# Mutations at the interface of a minibinder with a helix-turn-helix protein

The starting design is an 89-residue minibinder whose first and third helices lie against its target, a helix-turn-helix (HTH) domain-containing protein from Enterobacterales.

Starting design: ELEEEEEEEEDEEEDEEEEEDLLEIIAAMERHFEEMRRLARSRLELRLIESALRAVERARRQGRSSRVILNIFGAALTRVERLLERSES

Target: MASRRKSELEQMVIEVLKRSKEPLSLLKITEKIIEVAPSLLRGATPSNSLYSIIYKREKRREADGDAAVFLRLNKGRLVYYTLADKKK

The two are predicted to dock like this:
């Protein structure tokens, strides 16, 4: 149940970032997911769910020797995310 | 109903994060808040950031769980990001 939901959440983050031509903050990613699939983000702090899934999946990929999927960017006062396979 | 809206205990689901993972996520959040503090441009920004850091320090002193600490950071991050979004629009 929750594992399937977490997999769908990560895929939705990927789709949101794929559609975006620019890196997005957690707040923006959260807003876009809530517009399309609010059931994937439940609870009082949906940004925590995004932060957690991105961190855990990247950590698992690193441990398995797999390539990163997300790239975290510090741009001024906010942290932004984009897909790692974009060349920019 | 048997379906849970919060968390389940029966399945081996990923909703139960290992303490080690939670501690690493908390450390990353703390570094993010410290950077936001260094770059803050308004008293309101700084107040929100420092209030969150103080609340985390209190929660640690009180022995609160790692999930409580992460929730403090998450709620504060949302407030800070909304504030910054308003000031940029």
């Amino acid at each position: 149940m929750a594992s399937r939901r977490k997999s769908e959440l990560e895929q939705m983050v990927i789709e949101v970032l794929k559609r975006s031509k620019e890196p997005l903050s957690l707040l923006k990613i959260t807003e876009k997911i809530i517009e399309v699939a609010p059931s994937l983000l439940r609870g009082a702090t949906p940004s925590n769910s995004l932060y957690s899934i991105i961190y855990k999946r990247e950590k698992r990929r690193e441990a398995d020797g797999d390539a990163a999927v997300f790239l975290r960017l510090n741009k001024g006062r906010l942290v932004y995310y984009t897909l790692a396979d974009k060349k920019k | 109903e048997l379906e849970e809206e919060e968390e389940e205990e029966e399945d081996e689901e990923e909703d139960e994060e290992e303490e080690e993972d939670l501690l690493e996520i908390i450390a990353a959040m703390e570094r993010h808040f410290e950077e936001m503090r260094r770059l803050a441009r308004s008293r309101l920004e700084l107040r929100l950031i420092e209030s969150a850091l103080r609340a985390v320090e209190r929660a640690r002193r009180q022995g609160r769980s790692s999930r409580v600490i992460l929730n403090i950071f998450g709620a504060a991050l949302t407030r800070v990001e909304r504030l910054l979004e308003r000031s940029e629009s």

All structures are predicted, and the changes in binding are computed from them rather than measured.

On binder helix 1, Ile25 rests against target Tyr51, Ser52, Tyr55 and Lys56, while Met29 also meets target Tyr51 and His32 meets target Val79. Binder Leu39, Arg41, Glu45 and Leu84 gather around target Arg77, in a loop. On binder helix 3, Leu70 and Asn71 hydrogen-bond to target Asn48, and Glu81 to the backbone of target Leu27.

## 1. p.Glu24Ala and p.Glu45Arg

Binder Glu24, in helix 1, lies against target Tyr55, hydrogen-bonds to it and forms a salt bridge with target Lys59. Binder Glu45, in helix 2, pairs with target Arg77. Replacing both is predicted to impair binding, so the starting design remains the current lead.

No reliable pose emerges for this design. Lost charge pairing and repulsion between the new arginine and target Arg77 are plausible causes, but the effects of the two mutations cannot be separated.

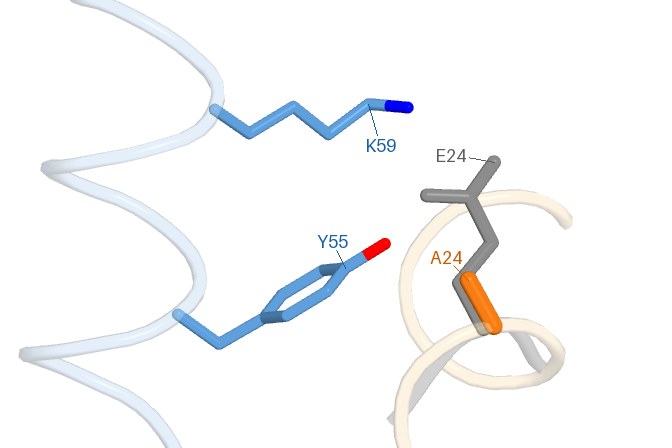
The p.Glu24Ala mutation is laid onto the starting pose, with the old side chain gray, the new one orange and target Tyr55 and Lys59 blue. In every panel, a dashed line is a polar contact in that particular model; the text follows the consensus of the predictions, so the two can differ.

## 2. p.Leu70Phe

Binder Leu70, in helix 3, rests on target Asn48 and makes a backbone hydrogen bond with it. The phenylalanine design is a better predicted binder and becomes the current lead.

Phe70 keeps these interactions, but the pose shifts: binder Leu77 meets target Tyr51, and binder Asn71 loses its hydrogen bond to target Asn48. The larger ring may help by changing how the helix is seated.

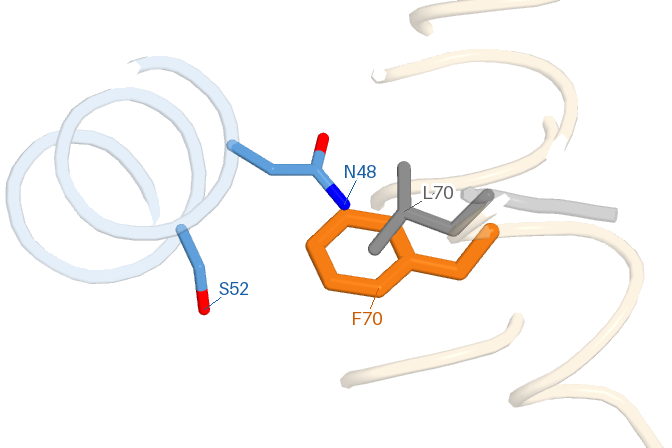
The p.Leu70Phe mutation is shown with target Asn48 and Ser52.

## 3. p.Glu88Asp

In the current lead, Glu88 of helix 3 forms a salt bridge with target Arg77. Shortening it to aspartate leaves predicted binding about the same, and the mutation is not kept.

Asp88 loses the bridge and only grazes target Tyr80. The pairing may matter little because other binder residues also engage target Arg77.

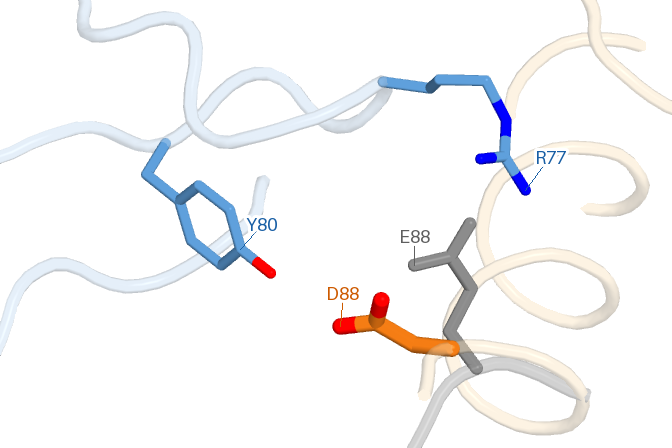
The p.Glu88Asp mutation appears with target Arg77 and Tyr80.

## 4. p.Ile25Met

Binder Ile25, in helix 1, contacts Tyr51, Ser52, Tyr55 and Lys56 along a target helix. Methionine here is predicted to improve binding greatly, and this design takes over as the current lead.

Met25 gives up target Lys56 but retains the rest. Binder Asp21 gains a salt bridge to target Lys59, binder Glu24 a hydrogen bond to target Tyr55, and binder Phe70 replaces Leu77 against target Tyr51. Unbranched, flexible methionine probably fits the tyrosines better than β-branched isoleucine, letting its neighbours settle.

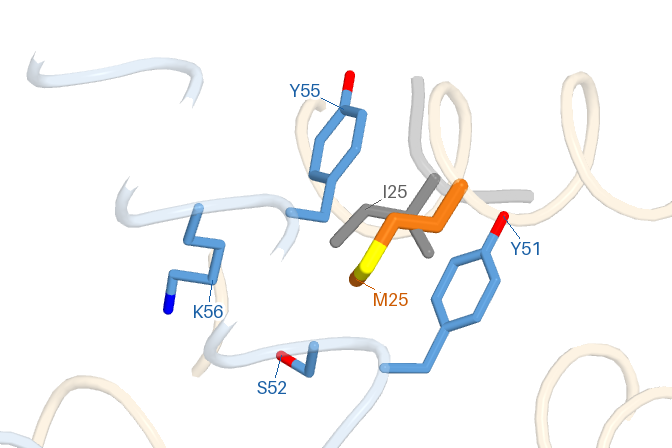
The p.Ile25Met mutation is drawn with target Tyr51, Ser52, Tyr55 and Lys56.

## 5. p.Glu14Tyr

Binder Glu14, in the acidic stretch of helix 1, has no stable target contact. With tyrosine, the design is neither a better nor a poorer predicted binder, and the current lead stands. Tyr14 also finds no lasting partner, which likely explains the result.

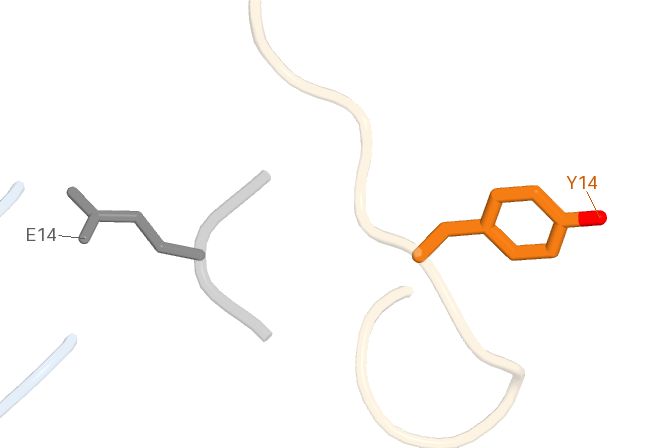
The p.Glu14Tyr site is shown with the old binder laid onto the new pose and no target residue close enough to draw.

## 6. p.Glu1Ser and p.Ala28Met

Glu1, at the binder's amino terminus, makes no lasting target contact, and Ala28 in helix 1 only brushes target Tyr51. Together the mutations yield a better predicted binder, and both pass into the current lead.

Ser1 stays free of the target, whereas Met28 lies against target Tyr51 and Tyr55. Binder Glu24 loses its hydrogen bond to target Tyr55 and its salt bridge to target Lys59. Fuller nonpolar coverage of the rings may outweigh these losses, although neither mutation is tested alone.

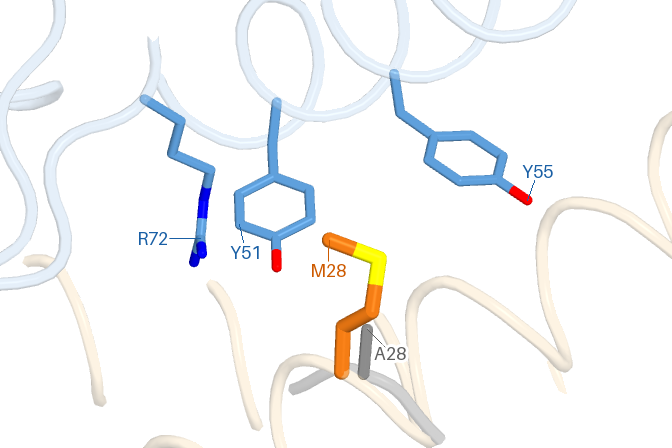
The p.Ala28Met mutation is shown with target Tyr51, Tyr55 and Arg72.

## 7. p.Glu35Arg

Binder Glu35, in helix 1, sits against target Gly76. Reversing its charge has little effect on predicted binding, and glutamate is retained.

Arg35 reaches target Asn74 and hydrogen-bonds to the backbone of target Gly76. Binder His32 bonds to the backbone of target Arg77 and binder Glu45 leans on that residue, but binder Glu81 parts from target Leu78. The added contacts bring no evident benefit, perhaps because the hydrogen bonds merely replace bonds to water.

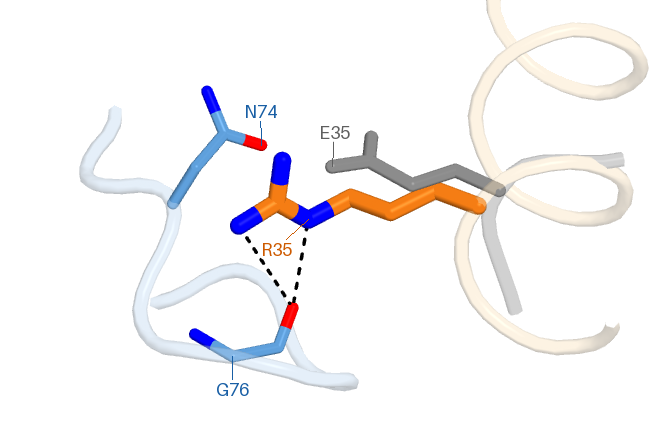
The p.Glu35Arg mutation appears with target Asn74 and Gly76.

## 8. p.Gly74Ser

Binder Gly74, in helix 3, makes only glancing contact with target Asn48. The serine design is a poorer predicted binder and is set aside.

Ser74 hydrogen-bonds to target Asn48, and binder Thr78 to target Ser47, but the backbone hydrogen bond between binder Phe70 and target Asn48 disappears. Glycine may permit a close approach that even a small side chain disturbs.

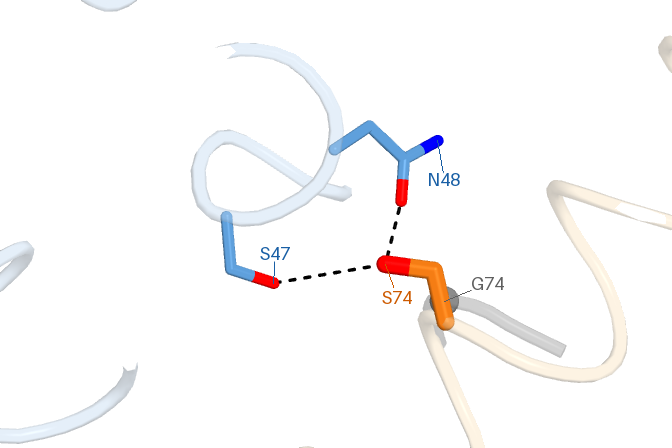
The p.Gly74Ser mutation is drawn with target Ser47 and Asn48.

## 9. p.Glu35Arg and p.Leu84Val

Binder Glu35 touches target Gly76, while binder Leu84, in helix 3, rests on target Arg77 and Leu78. Predicted binding is essentially unchanged, and neither mutation is carried forward.

Val84 keeps the leucine's partners. Binder Arg35 and His32 again bond to the target loop's backbone, and binder Glu45 leans on target Arg77, while binder Leu39 leaves target Gly76. This loop seems to accept several similar arrangements.

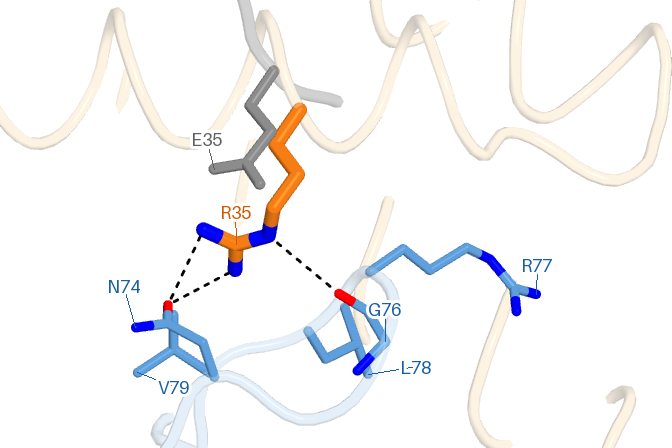
The p.Glu35Arg mutation is shown with target Asn74, Gly76, Arg77, Leu78 and Val79.

## 10. p.His32Gln and p.Leu84Val

Binder His32, in helix 1, contacts target Val79, and binder Leu84 contacts target Arg77 and Leu78. This pair of mutations gives a comparable predicted binder, so the current lead stays.

Gln32 and Val84 preserve those contacts. Binder Glu35 and Leu39 release target Gly76, and at target Arg77 binder Met36 loses packing while Glu45 gains it. The packing on target Gly76 thus appears dispensable in this combination.

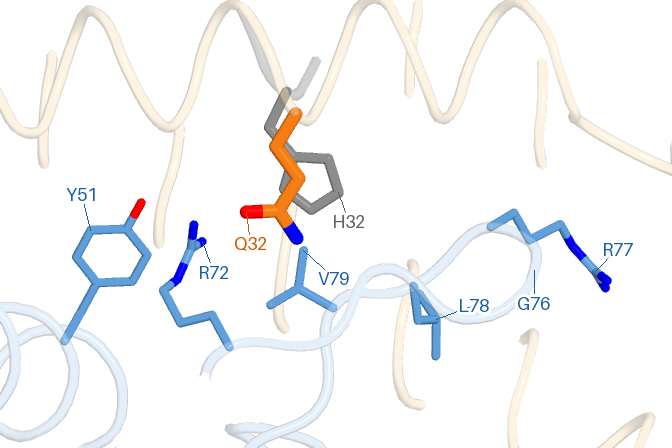
The p.His32Gln mutation appears with target residues including Tyr51, Arg77 and Val79.

## 11. p.Leu84Val

Here binder Leu84, lying against target Arg77 and Leu78, is mutated alone. Valine is predicted neither to improve nor to impair binding and is not adopted.

Val84 holds the same partners, and binder Glu85 also meets target Leu78. In agreement with the paired designs, a smaller hydrophobic side chain seems sufficient.

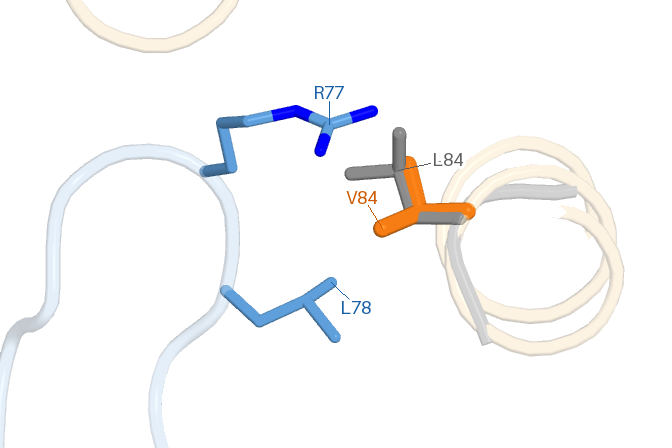
The p.Leu84Val mutation is drawn with target Arg77 and Leu78.

## 12. p.Ser89Gln

Ser89, at the binder's carboxyl terminus, has no consistent target partner. Glutamine makes no appreciable difference to predicted binding, and serine stays. The longer side chain just skims target Lys28, probably too lightly to matter.

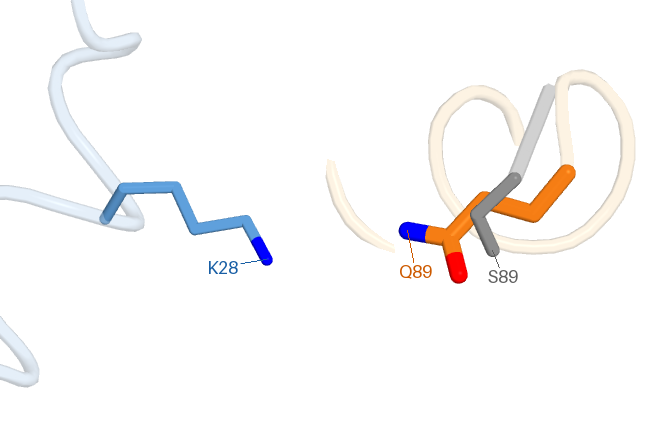
The p.Ser89Gln mutation is shown with target Lys28.

## 13. p.Glu6Phe

Binder Glu6, early in helix 1, forms no persistent target contact. The design is about as good a predicted binder as the current lead, which it does not replace. Phe6 is likewise unengaged, so its ring presumably buries little target surface.

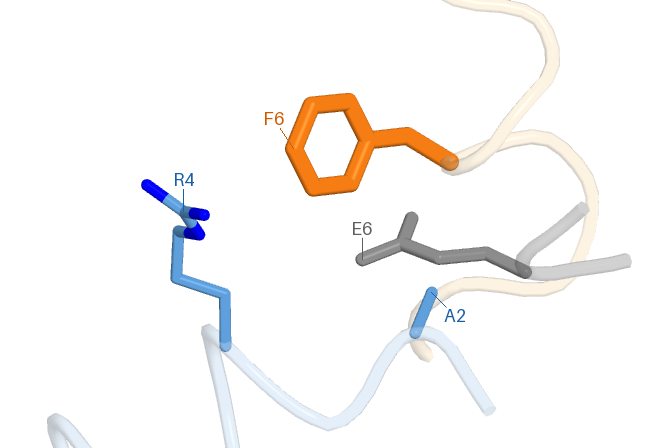
The p.Glu6Phe mutation appears with target Ala2 and Arg4, with the old binder laid onto the new pose.

## 14. p.Glu88Asp

This mutation recurs, now in a binder carrying Ser1, Met25 and Met28, where Glu88 still pairs with target Arg77. Predicted binding again holds level, and glutamate remains. Asp88 has no stable target contact, reinforcing the inference that this salt bridge contributes little.

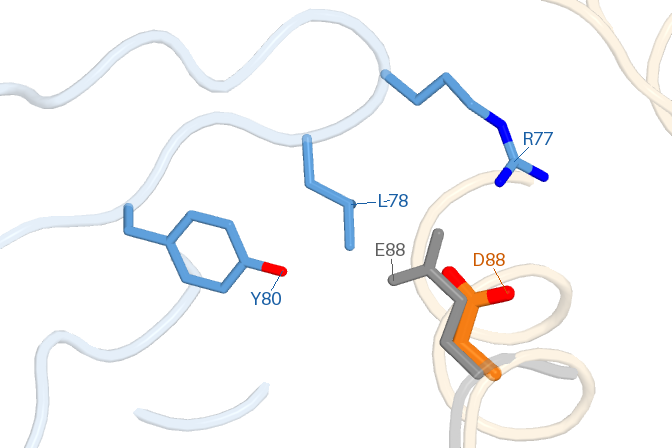
The p.Glu88Asp mutation is drawn with target Arg77, Leu78 and Tyr80.

## 15. p.Glu9Gln

Binder Glu9, in helix 1, lacks a regular target partner. Removing its charge leaves predicted binding much as it was, and the current lead is kept.

Gln9 remains unengaged, although binder Glu14 gains a salt bridge to target Lys6. Such a peripheral pairing may be too exposed to help.

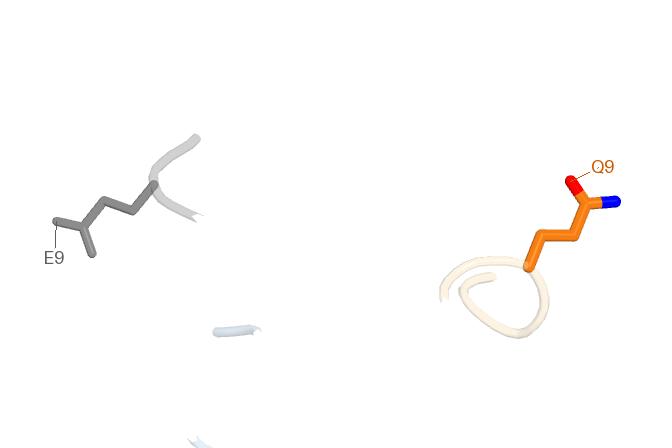
The p.Glu9Gln site is shown with the old binder laid onto the new pose and no target residue within drawing range.

## 16. p.Ala75Leu

Binder Ala75, in helix 3, lightly touches Thr45 in a target loop. Leucine produces an equivalent predicted binder and is not carried forward.

Both Leu75 and binder Asn71 now rest against target Thr45. The contacts do not explain why this extra packing brings no gain.

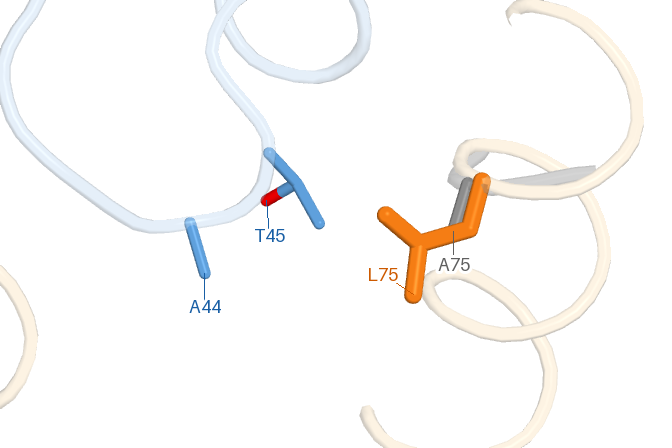
The p.Ala75Leu mutation appears with target Ala44 and Thr45.

## The final design and what the predictions favor

The best design overall is design 6, which carries p.Glu1Ser, p.Ile25Met, p.Ala28Met and p.Leu70Phe. It is a far better predicted binder than the starting design, and its interface is modelled with confidence.

Final design: SLEEEEEEEEDEEEDEEEEEDLLEMIAMMERHFEEMRRLARSRLELRLIESALRAVERARRQGRSSRVIFNIFGAALTRVERLLERSES

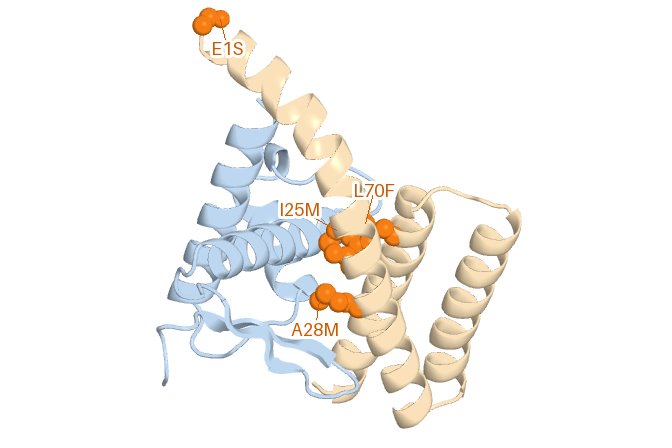
The whole final complex is shown with the target pale blue, the binder pale orange and the side chains that differ from the start as orange spheres.

The predictions chiefly favor flexible, nonpolar side chains over target Tyr51 and Tyr55. Binder Met25 has the clearest support, with Met29 alongside it and Met28 supported as part of a double mutation. Near target Asn48, they favor phenylalanine at binder position 70, with its backbone hydrogen bond intact, and glycine over serine at position 74.

Binder acids complete the interface: Asp21 pairs with target Lys59, Glu45 with target Arg77, and Glu81 bonds to the backbone of target Leu27. Around the target's Arg77 loop there is more latitude, with leucine or valine serving at binder position 84 and the tested mutations at 32, 35 and 88 tolerated.

The changes to avoid, on these predictions, are crowding binder position 74 and combining the loss of Glu24 with a charge reversal at Glu45. Aromatic residues placed outside the interface offer no predicted gain, and extra hydrogen bonds do not by themselves make a better predicted binder.